# Tuning a nanobody against a helix and its neighbouring loops on UspA

The surface this nanobody covers is one face of a helix, the loop just after it, and a nearby stretch of strand and loop close to the N-terminus. It belongs to the universal stress protein UspA from Oleiagrimonas.

Target sequence: MIEQMNDLPAGAVGFTAHGEVTADDYENIIVPDLEAMFALRDKVRLLYHFADDFSGFETRAMWDDAKLGLRHFSGFERVAIVGDVGWIKATVPAISALLPGEFRSFDGSELAAARAWLLDGLGSD

Starting nanobody: ELQLVESGGGLVQAGGSLTVSCAASGDGFRFLSMGWSRQAPGKERELVAEIRSDGSTLYADTVKGRFTISRDNAKNTLYLQMNSLKPEDTAMYYCAAWALYGGRKVPEHWGQGTQVTVSG

Predicted structure:
């Protein structure tokens, strides 16, 4: 299940993952939200929060998202990955090496710090 | 980068019909919500019609039953079909695009407008 964050300024998109993230969550929430934002802006900042009850993705492609990454290769300006999921945090260095944006992981207790880092220098519209 | 260009405005007699169009540049048109607003001289800009990416529509009460909003995602074009036009419909018509995120509009992108004048 994906919950949208509704308190971020323009240019930032945020999600909280609970339990299993399904193909429906990916296709009906994550992809439309990101693609609509990219249609309006060249650069997007993403906060991806994994709640304590997160249990996984229905498919690994939802995390790697090669199609979305290729479509917006230079479009992810900053991405904060927040949570205590070891295998996800271990992928962040590889993603950061492949894409030009800034990718950082944060512990689940660091959500406020992640938001501050993600939003630093981002103007309101 | 998104650019919106309206066209199809002009002079039409009361009771007549006119279609205005909005061409959008860039990728991702099918994911956007879009709409038409209008502004008559000396008045505030008012909503006319909206169409979401899922095809759902909303109309202002003043145009309901007379105007039809539609979109063609293959041509990246938004349309407004205006029937039974009245002199009160005279205004500059603006195309807008936005994303809905967390139930609110992310900042709108606007075109330059096209003038519709209804005589008579």
């Amino acid at each position: 299940m994906i919950e949208q964050m509704n308190d971020l300024p323009a240019g930032a998109v945020g999600f909280t993952a609970h339990g299993e993230v399904t193909a429906d969550d990916y296709e009906n929430i994550i992809v439309p939200d990101l693609e609509a934002m990219f249609a309006l802006r060249d650069k997007v900042r993403l906060l991806y929060h994994f709640a304590d009850d997160f249990s996984g993705f229905e498919t690994r492609a939802m995390w790697d998202d090669a199609k979305l990454g290729l479509r917006h290769f230079s479009g992810f300006e900053r991405v904060a990955i927040v949570g205590d999921v070891g295998w996800i945090k271990a992928t962040v260095p590889a993603i950061s090496a492949l894409l030009p944006g800034e990718f950082r992981s944060f512990d689940g207790s660091e959500l406020a710090a992640a938001r501050a880092w993600l939003l630093d220098g981002l103007g309101s519209d | 980068e998104l650019q919106l260009v309206e066209s199809g405005g002009g002079l039409v007699q009361a009771g007549g019909s006119l279609t205005v169009s909005c061409a959008a540049s860039g990728d991702g048109f099918r994911f956007l919500s879009m709409g038409w607003s209008r502004q008559a001289p000396g008045k505030e800009r008012e909503l006319v019609a909206e169409i979401r990416s899922d095809g759902s529509t909303l109309y202002a009460d003043t145009v309901k039953g007379r105007f039809t909003i539609s979109r063609d995602n293959a041509k990246n074009t938004l349309y407004l079909q205006m029937n039974s036009l009245k002199p009160e419909d005279t205004a500059m018509y603006y195309c807008a695009a936005w994303a809905l995120y967390g139930g609110r509009k992310v900042p709108e992108h606007w075109g330059q407008g096209t003038q519709v004048t209804v005589s008579g």

On the target, the helix offers nonpolar P32, A36, M37, A39 and L40, with acidic D33 and E35 alongside, while the N6 to G11 loop offers backbone for hydrogen bonding. Numbering is sequential along each chain, with no antibody scheme applied.

All structures and binding outcomes here are computer predictions, not measurements. Each round applies one or more swaps to the template, the best binder so far.

## Round 1: F31R, A97W, V106F

These three swaps vs. the starting template: predicted binding is far weaker. Binder F31, in CDR1, originally lies against target P32, E35 and A36. In CDR3, V106 meets target A10 and M37, and A97 grazes target L40. The variant has no reliable placement, so the damage cannot be traced to one swap. All three are dropped.

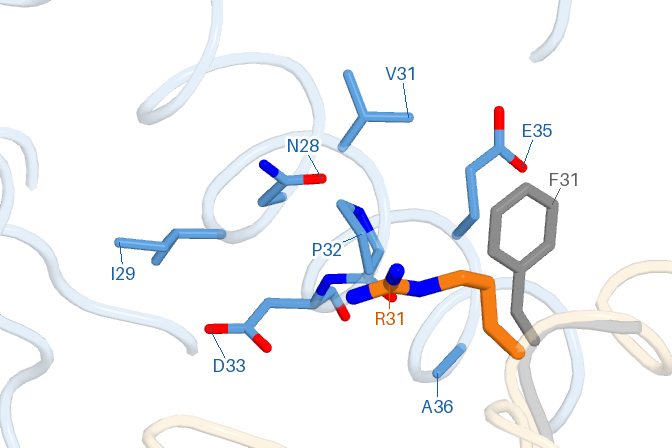
F31R laid onto the template's pose, with the old side chain gray, the new one orange and target residues, including P32, E35 and A36, blue. Only one of the repeated predictions is pictured each time, with dashes for its possible hydrogen bonds; a bond that most other predictions lack is treated as absent in the text.

## Round 2: V106N

Predicted affinity following V106N turns out essentially unchanged. Asparagine keeps valine's contact with target A10 and adds a hydrogen bond to its backbone, but gives up target M37. Elsewhere, binder L2 and P107 pick up target L40, and P107 also meets target R41. Gains and losses may simply cancel, and the template keeps valine.

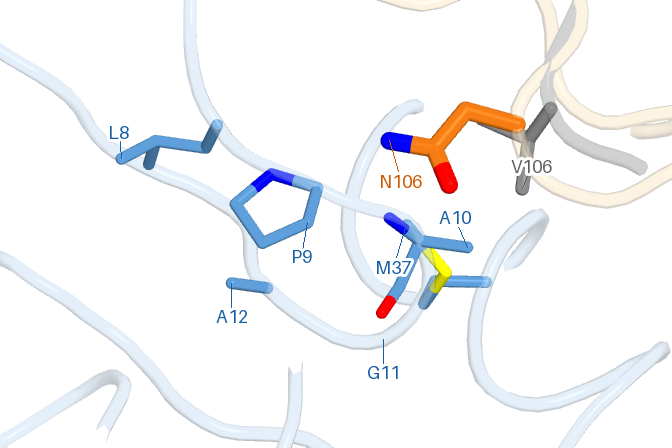
V106N beside target L8 to A12 and M37.

## Round 3: F31I, Y101Q

The modelled affinity conferred by F31I with Y101Q trails the template's by a wide margin. Binder Y101 normally hydrogen-bonds to the backbone of target M5 and G14 and rests against M5, V13 and D33. Removing both its ring and that of binder F31 plausibly costs too much packing, though no trustworthy pose emerges to confirm it. Neither swap stays.

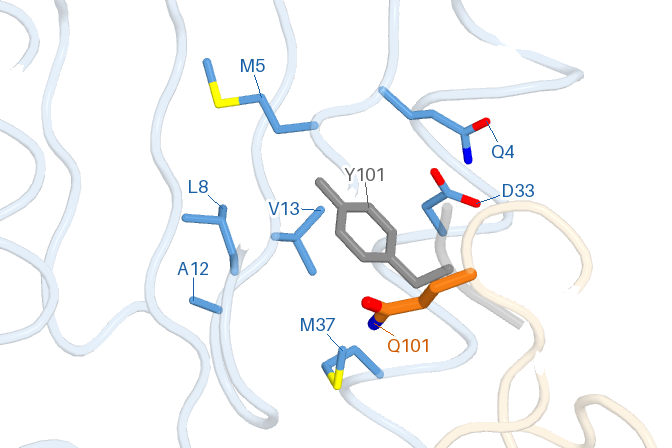
Y101Q laid onto the template's pose, near target M5, V13 and D33.

## Round 4: F31L, Y101F, P107A

This trio vs. the template: much weaker computed binding. The binder loses its ring on the helix at 31, its hydroxyl at 101, and the proline that touches target A10. Each change is chemically modest, but together they leave the binding mode uncertain, and they are discarded.

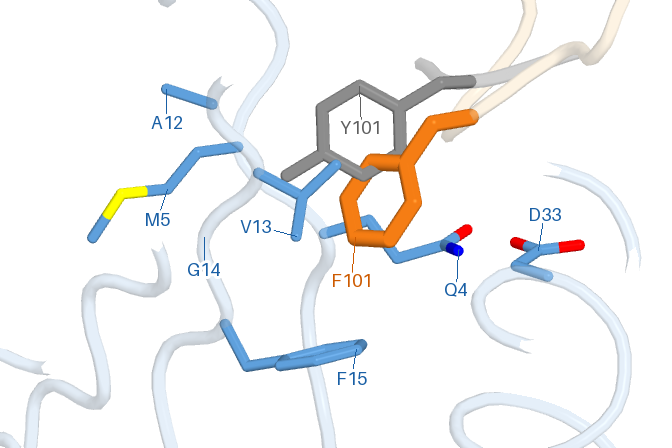
Y101F near target M5, V13, G14 and D33.

## Round 5: F31Y, G103N, V106Q

Predicted affinity following these swaps turns out higher. Binder Y31 covers target P32, E35 and A36 just as phenylalanine does. N103 reaches target N6, where glycine has no consistent partner, while Q106 lets go of target A10 and M37. Binder R104 also gains a hydrogen bond to the backbone of target P9.

A better fit along the target loop may contribute, but no swap is isolated. All three enter the template.

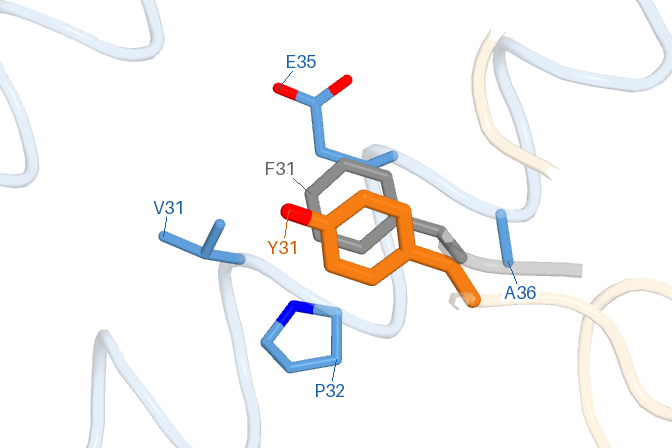
F31Y against target V31, P32, E35 and A36.

## Round 6: L100S

The expected affinity with L100S roughly equals the template's. Leucine only brushes target D33, and serine makes no lasting contact, so this CDR3 side chain seems to contribute little. Leucine stays.

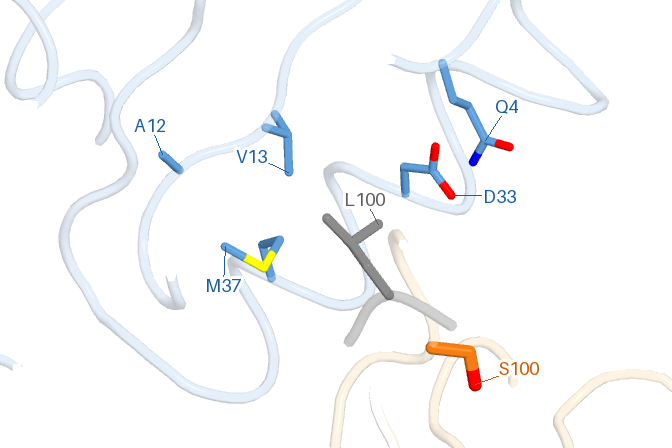
L100S with target V13, D33 and M37 nearby.

## Round 7: G28N, Y31I, Y101S

These swaps vs. the template: far weaker in the prediction, with no dependable pose. Beforehand, binder G28 skims target A39, Y31 sits on the helix, and Y101 has no stable contact in this template. Losing the ring at 31 is a reasonable suspect, but the other swaps could alter loop shape. None is kept.

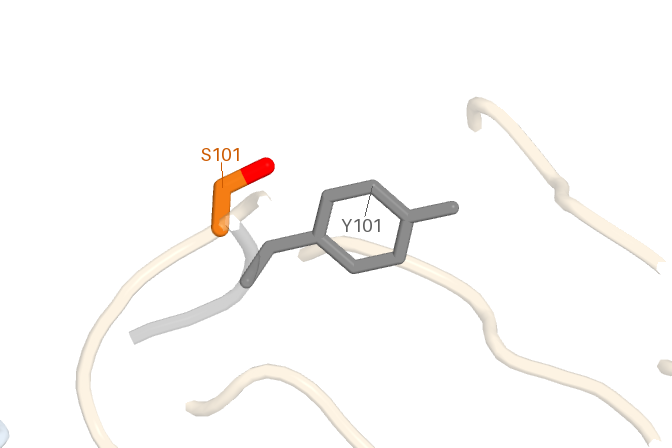
Y101S, with no target residue close enough to be drawn.

## Round 8: L32H

Computed affinity following L32H turns out far lower. Binder L32, in CDR1, nestles against target A36, A39 and L40, an entirely nonpolar patch. Histidine is flatter and more polar, which probably suits that patch poorly, and the variant cannot be placed with confidence. Here a single swap is responsible, and leucine remains.

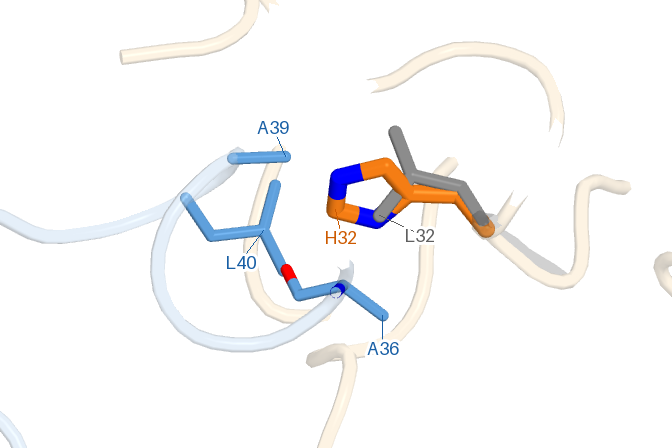
L32H laid onto the template's pose, facing target A36, A39 and L40.

## Round 9: P107L

The predicted affinity conferred by P107L exceeds the template's. Proline has no persistent contact at this stage, whereas leucine touches target A10, M37, L40 and R41. It likely helps by filling the nonpolar space between loop and helix.

The pose shifts as well. Binder Y31 gains target V31, Q106 gains target A10, and H109 gains target L40. Binder R104 loses its bond to target P9, and E108 loses both target L40 and a salt bridge to target R41. P107L joins the template.

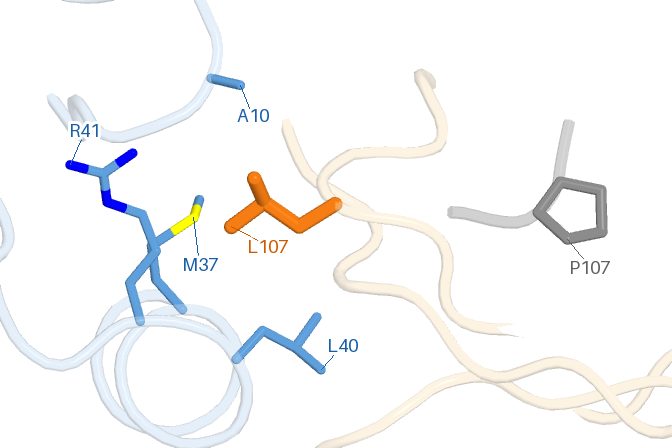
P107L among target A10, M37, L40 and R41, with the old binder laid onto the new pose.

## Round 10: Y31H, A99G

Y31H with A99G vs. the template: much weaker modelled binding. Binder Y31 spans target V31, P32, E35 and A36, and the methyl of A99 meets target A36 and M37. Histidine offers a smaller, more polar ring, while glycine removes the methyl and may loosen CDR3. No credible pose shows which matters more, and both are dropped.

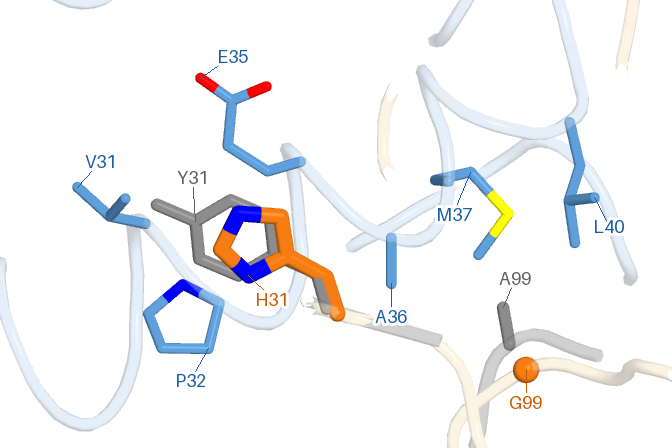
Y31H and A99G laid onto the template's pose, along target P32, E35, A36 and M37.

## Round 11: L107K

Expected affinity following L107K turns out lower. Lysine still lies against target L40 and R41 and forms a salt bridge with target D125, but it loses A10 and M37. Binder A99 also parts from target M37. An added charge pair apparently does not repay the lost nonpolar packing, so leucine stays.

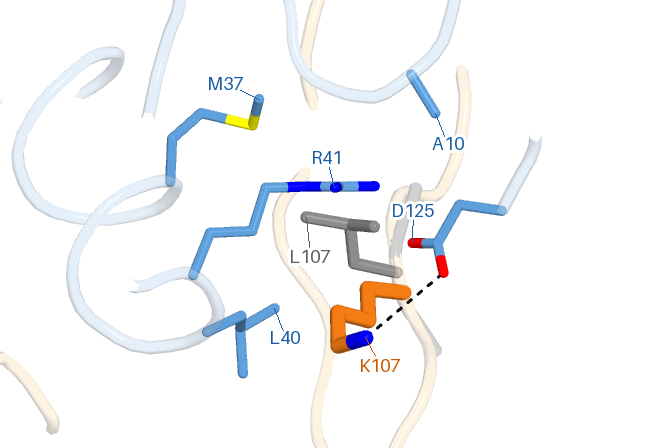
L107K with target A10, M37, L40, R41 and D125.

## Round 12: Y101L, Q106N

The computed affinity conferred by this pair exceeds the template's. Binder Y101, which in this template bonds to the backbone of target M5 and G14, gives way to a leucine that keeps target V13 and D33 and adds M37. At 106, glutamine touches only target A10. The shorter asparagine also meets target M37 and hydrogen-bonds to the backbone of P9 and G11.

Binder L107 gains target G11, while Y31 loses target V31. Fuller coverage of target M37 may explain the gain, though the two swaps cannot be credited separately. Both are carried forward.

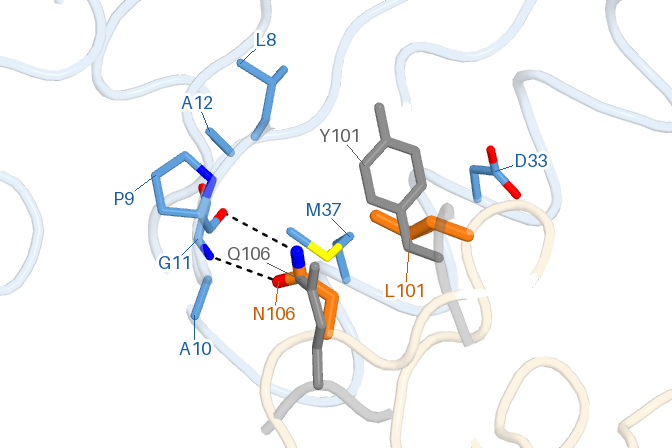
Y101L and Q106N near target P9, A10, G11, D33 and M37.

## Round 13: N106V

N106V vs. the template: about equivalent in predicted binding. Valine keeps target A10 but loses M37 and both backbone bonds. Binder R104 trades its bond to the backbone of target N6 for bonds to L8 and A12, which may compensate, although A99 loses target M37 and L101 loses target V13. As in round 2, valine and asparagine come out alike. N106 is retained.

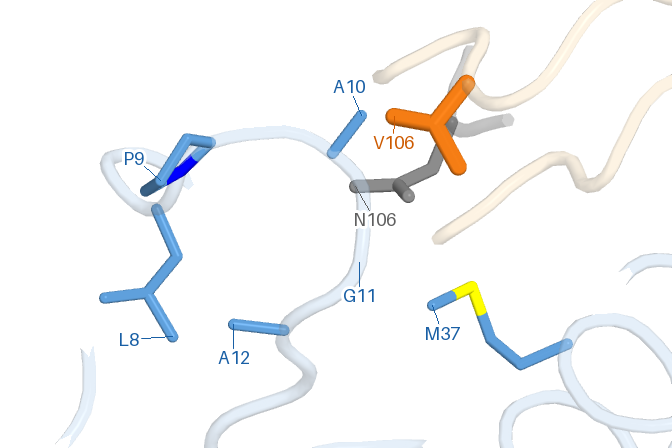
N106V beside target P9, A10, G11 and M37.

## Round 14: N106F

Modelled affinity following N106F turns out far lower. Phenylalanine still touches target A10 and M37, but the bonds to target P9 and G11 disappear. Binder A99 also loses target M37, and L107 loses target G11. Valine forfeits the same bonds at little cost, so bulk is the likelier problem: the ring may keep its neighbours from settling. The swap is dropped.

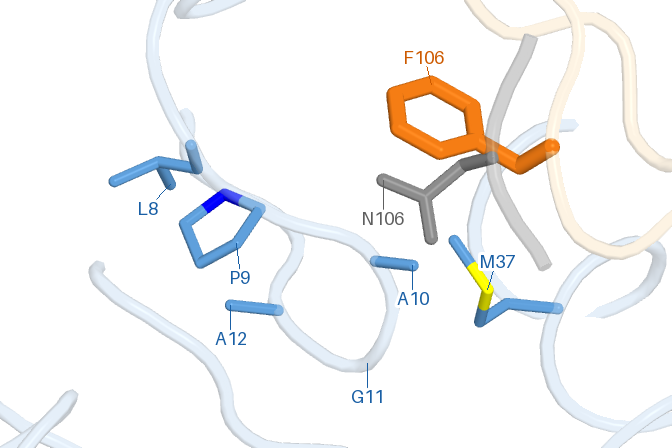
N106F beside target L8 to A12 and M37.

## Round 15: Y31V, G102S, N106F

The predicted affinity with these three swaps falls far short of the template's, and no convincing pose forms. Binder Y31 loses its ring on the helix, G102, which hardly reaches target Q4, gains a side chain, and N106 loses its hydrogen-bonding amide. N106F alone is already costly, so this says little about the other two. The template stands.

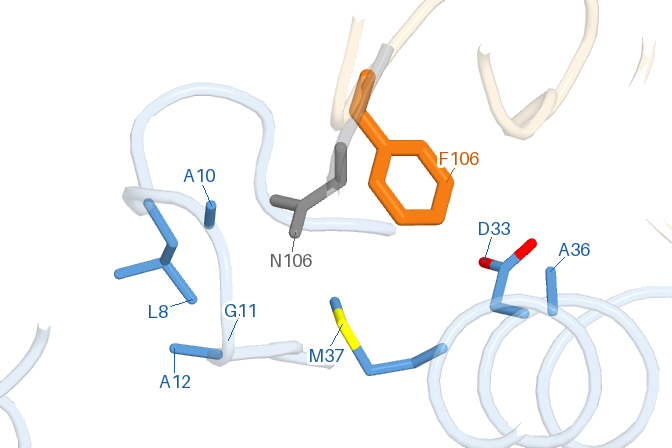
N106F near target A10, G11, A36 and M37.

## What this target wants from a binder

The best design is the round 12 template, carrying F31Y, Y101L, G103N, V106N and P107L. Its modelled interface is confident, and it is predicted to bind far better than the start.

Final sequence: ELQLVESGGGLVQAGGSLTVSCAASGDGFRYLSMGWSRQAPGKERELVAEIRSDGSTLYADTVKGRFTISRDNAKNTLYLQMNSLKPEDTAMYYCAAWALLGNRKNLEHWGQGTQVTVSG

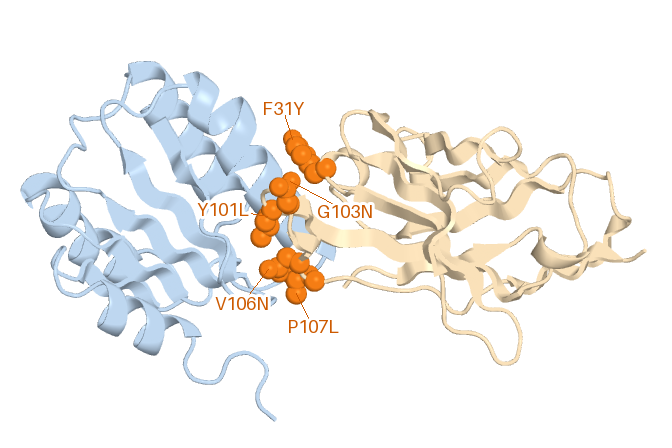
The whole final complex, with the target pale blue, the binder pale orange and side chains that differ from the start as orange spheres.

The predictions favor nonpolar coverage of the target helix. In CDR1, that means leucine at 32 for target A36, A39 and L40, and probably tyrosine or phenylalanine at 31. Every other residue tried at 31 fares badly, though always alongside other swaps.

In CDR3, they favor A99, L101 and L107 gathered around target M37, with L107 linking the helix to the loop and giving the only gain traced to a single swap. Position 106 suits a compact side chain, either asparagine or valine. Binder R104 bonds to the target loop's backbone, L2 and H109 flank target L40, and position 100 tolerates serine.

The predictions argue against histidine at 32, a bulky ring at 106, and lysine at 107, even though that lysine brings a salt bridge.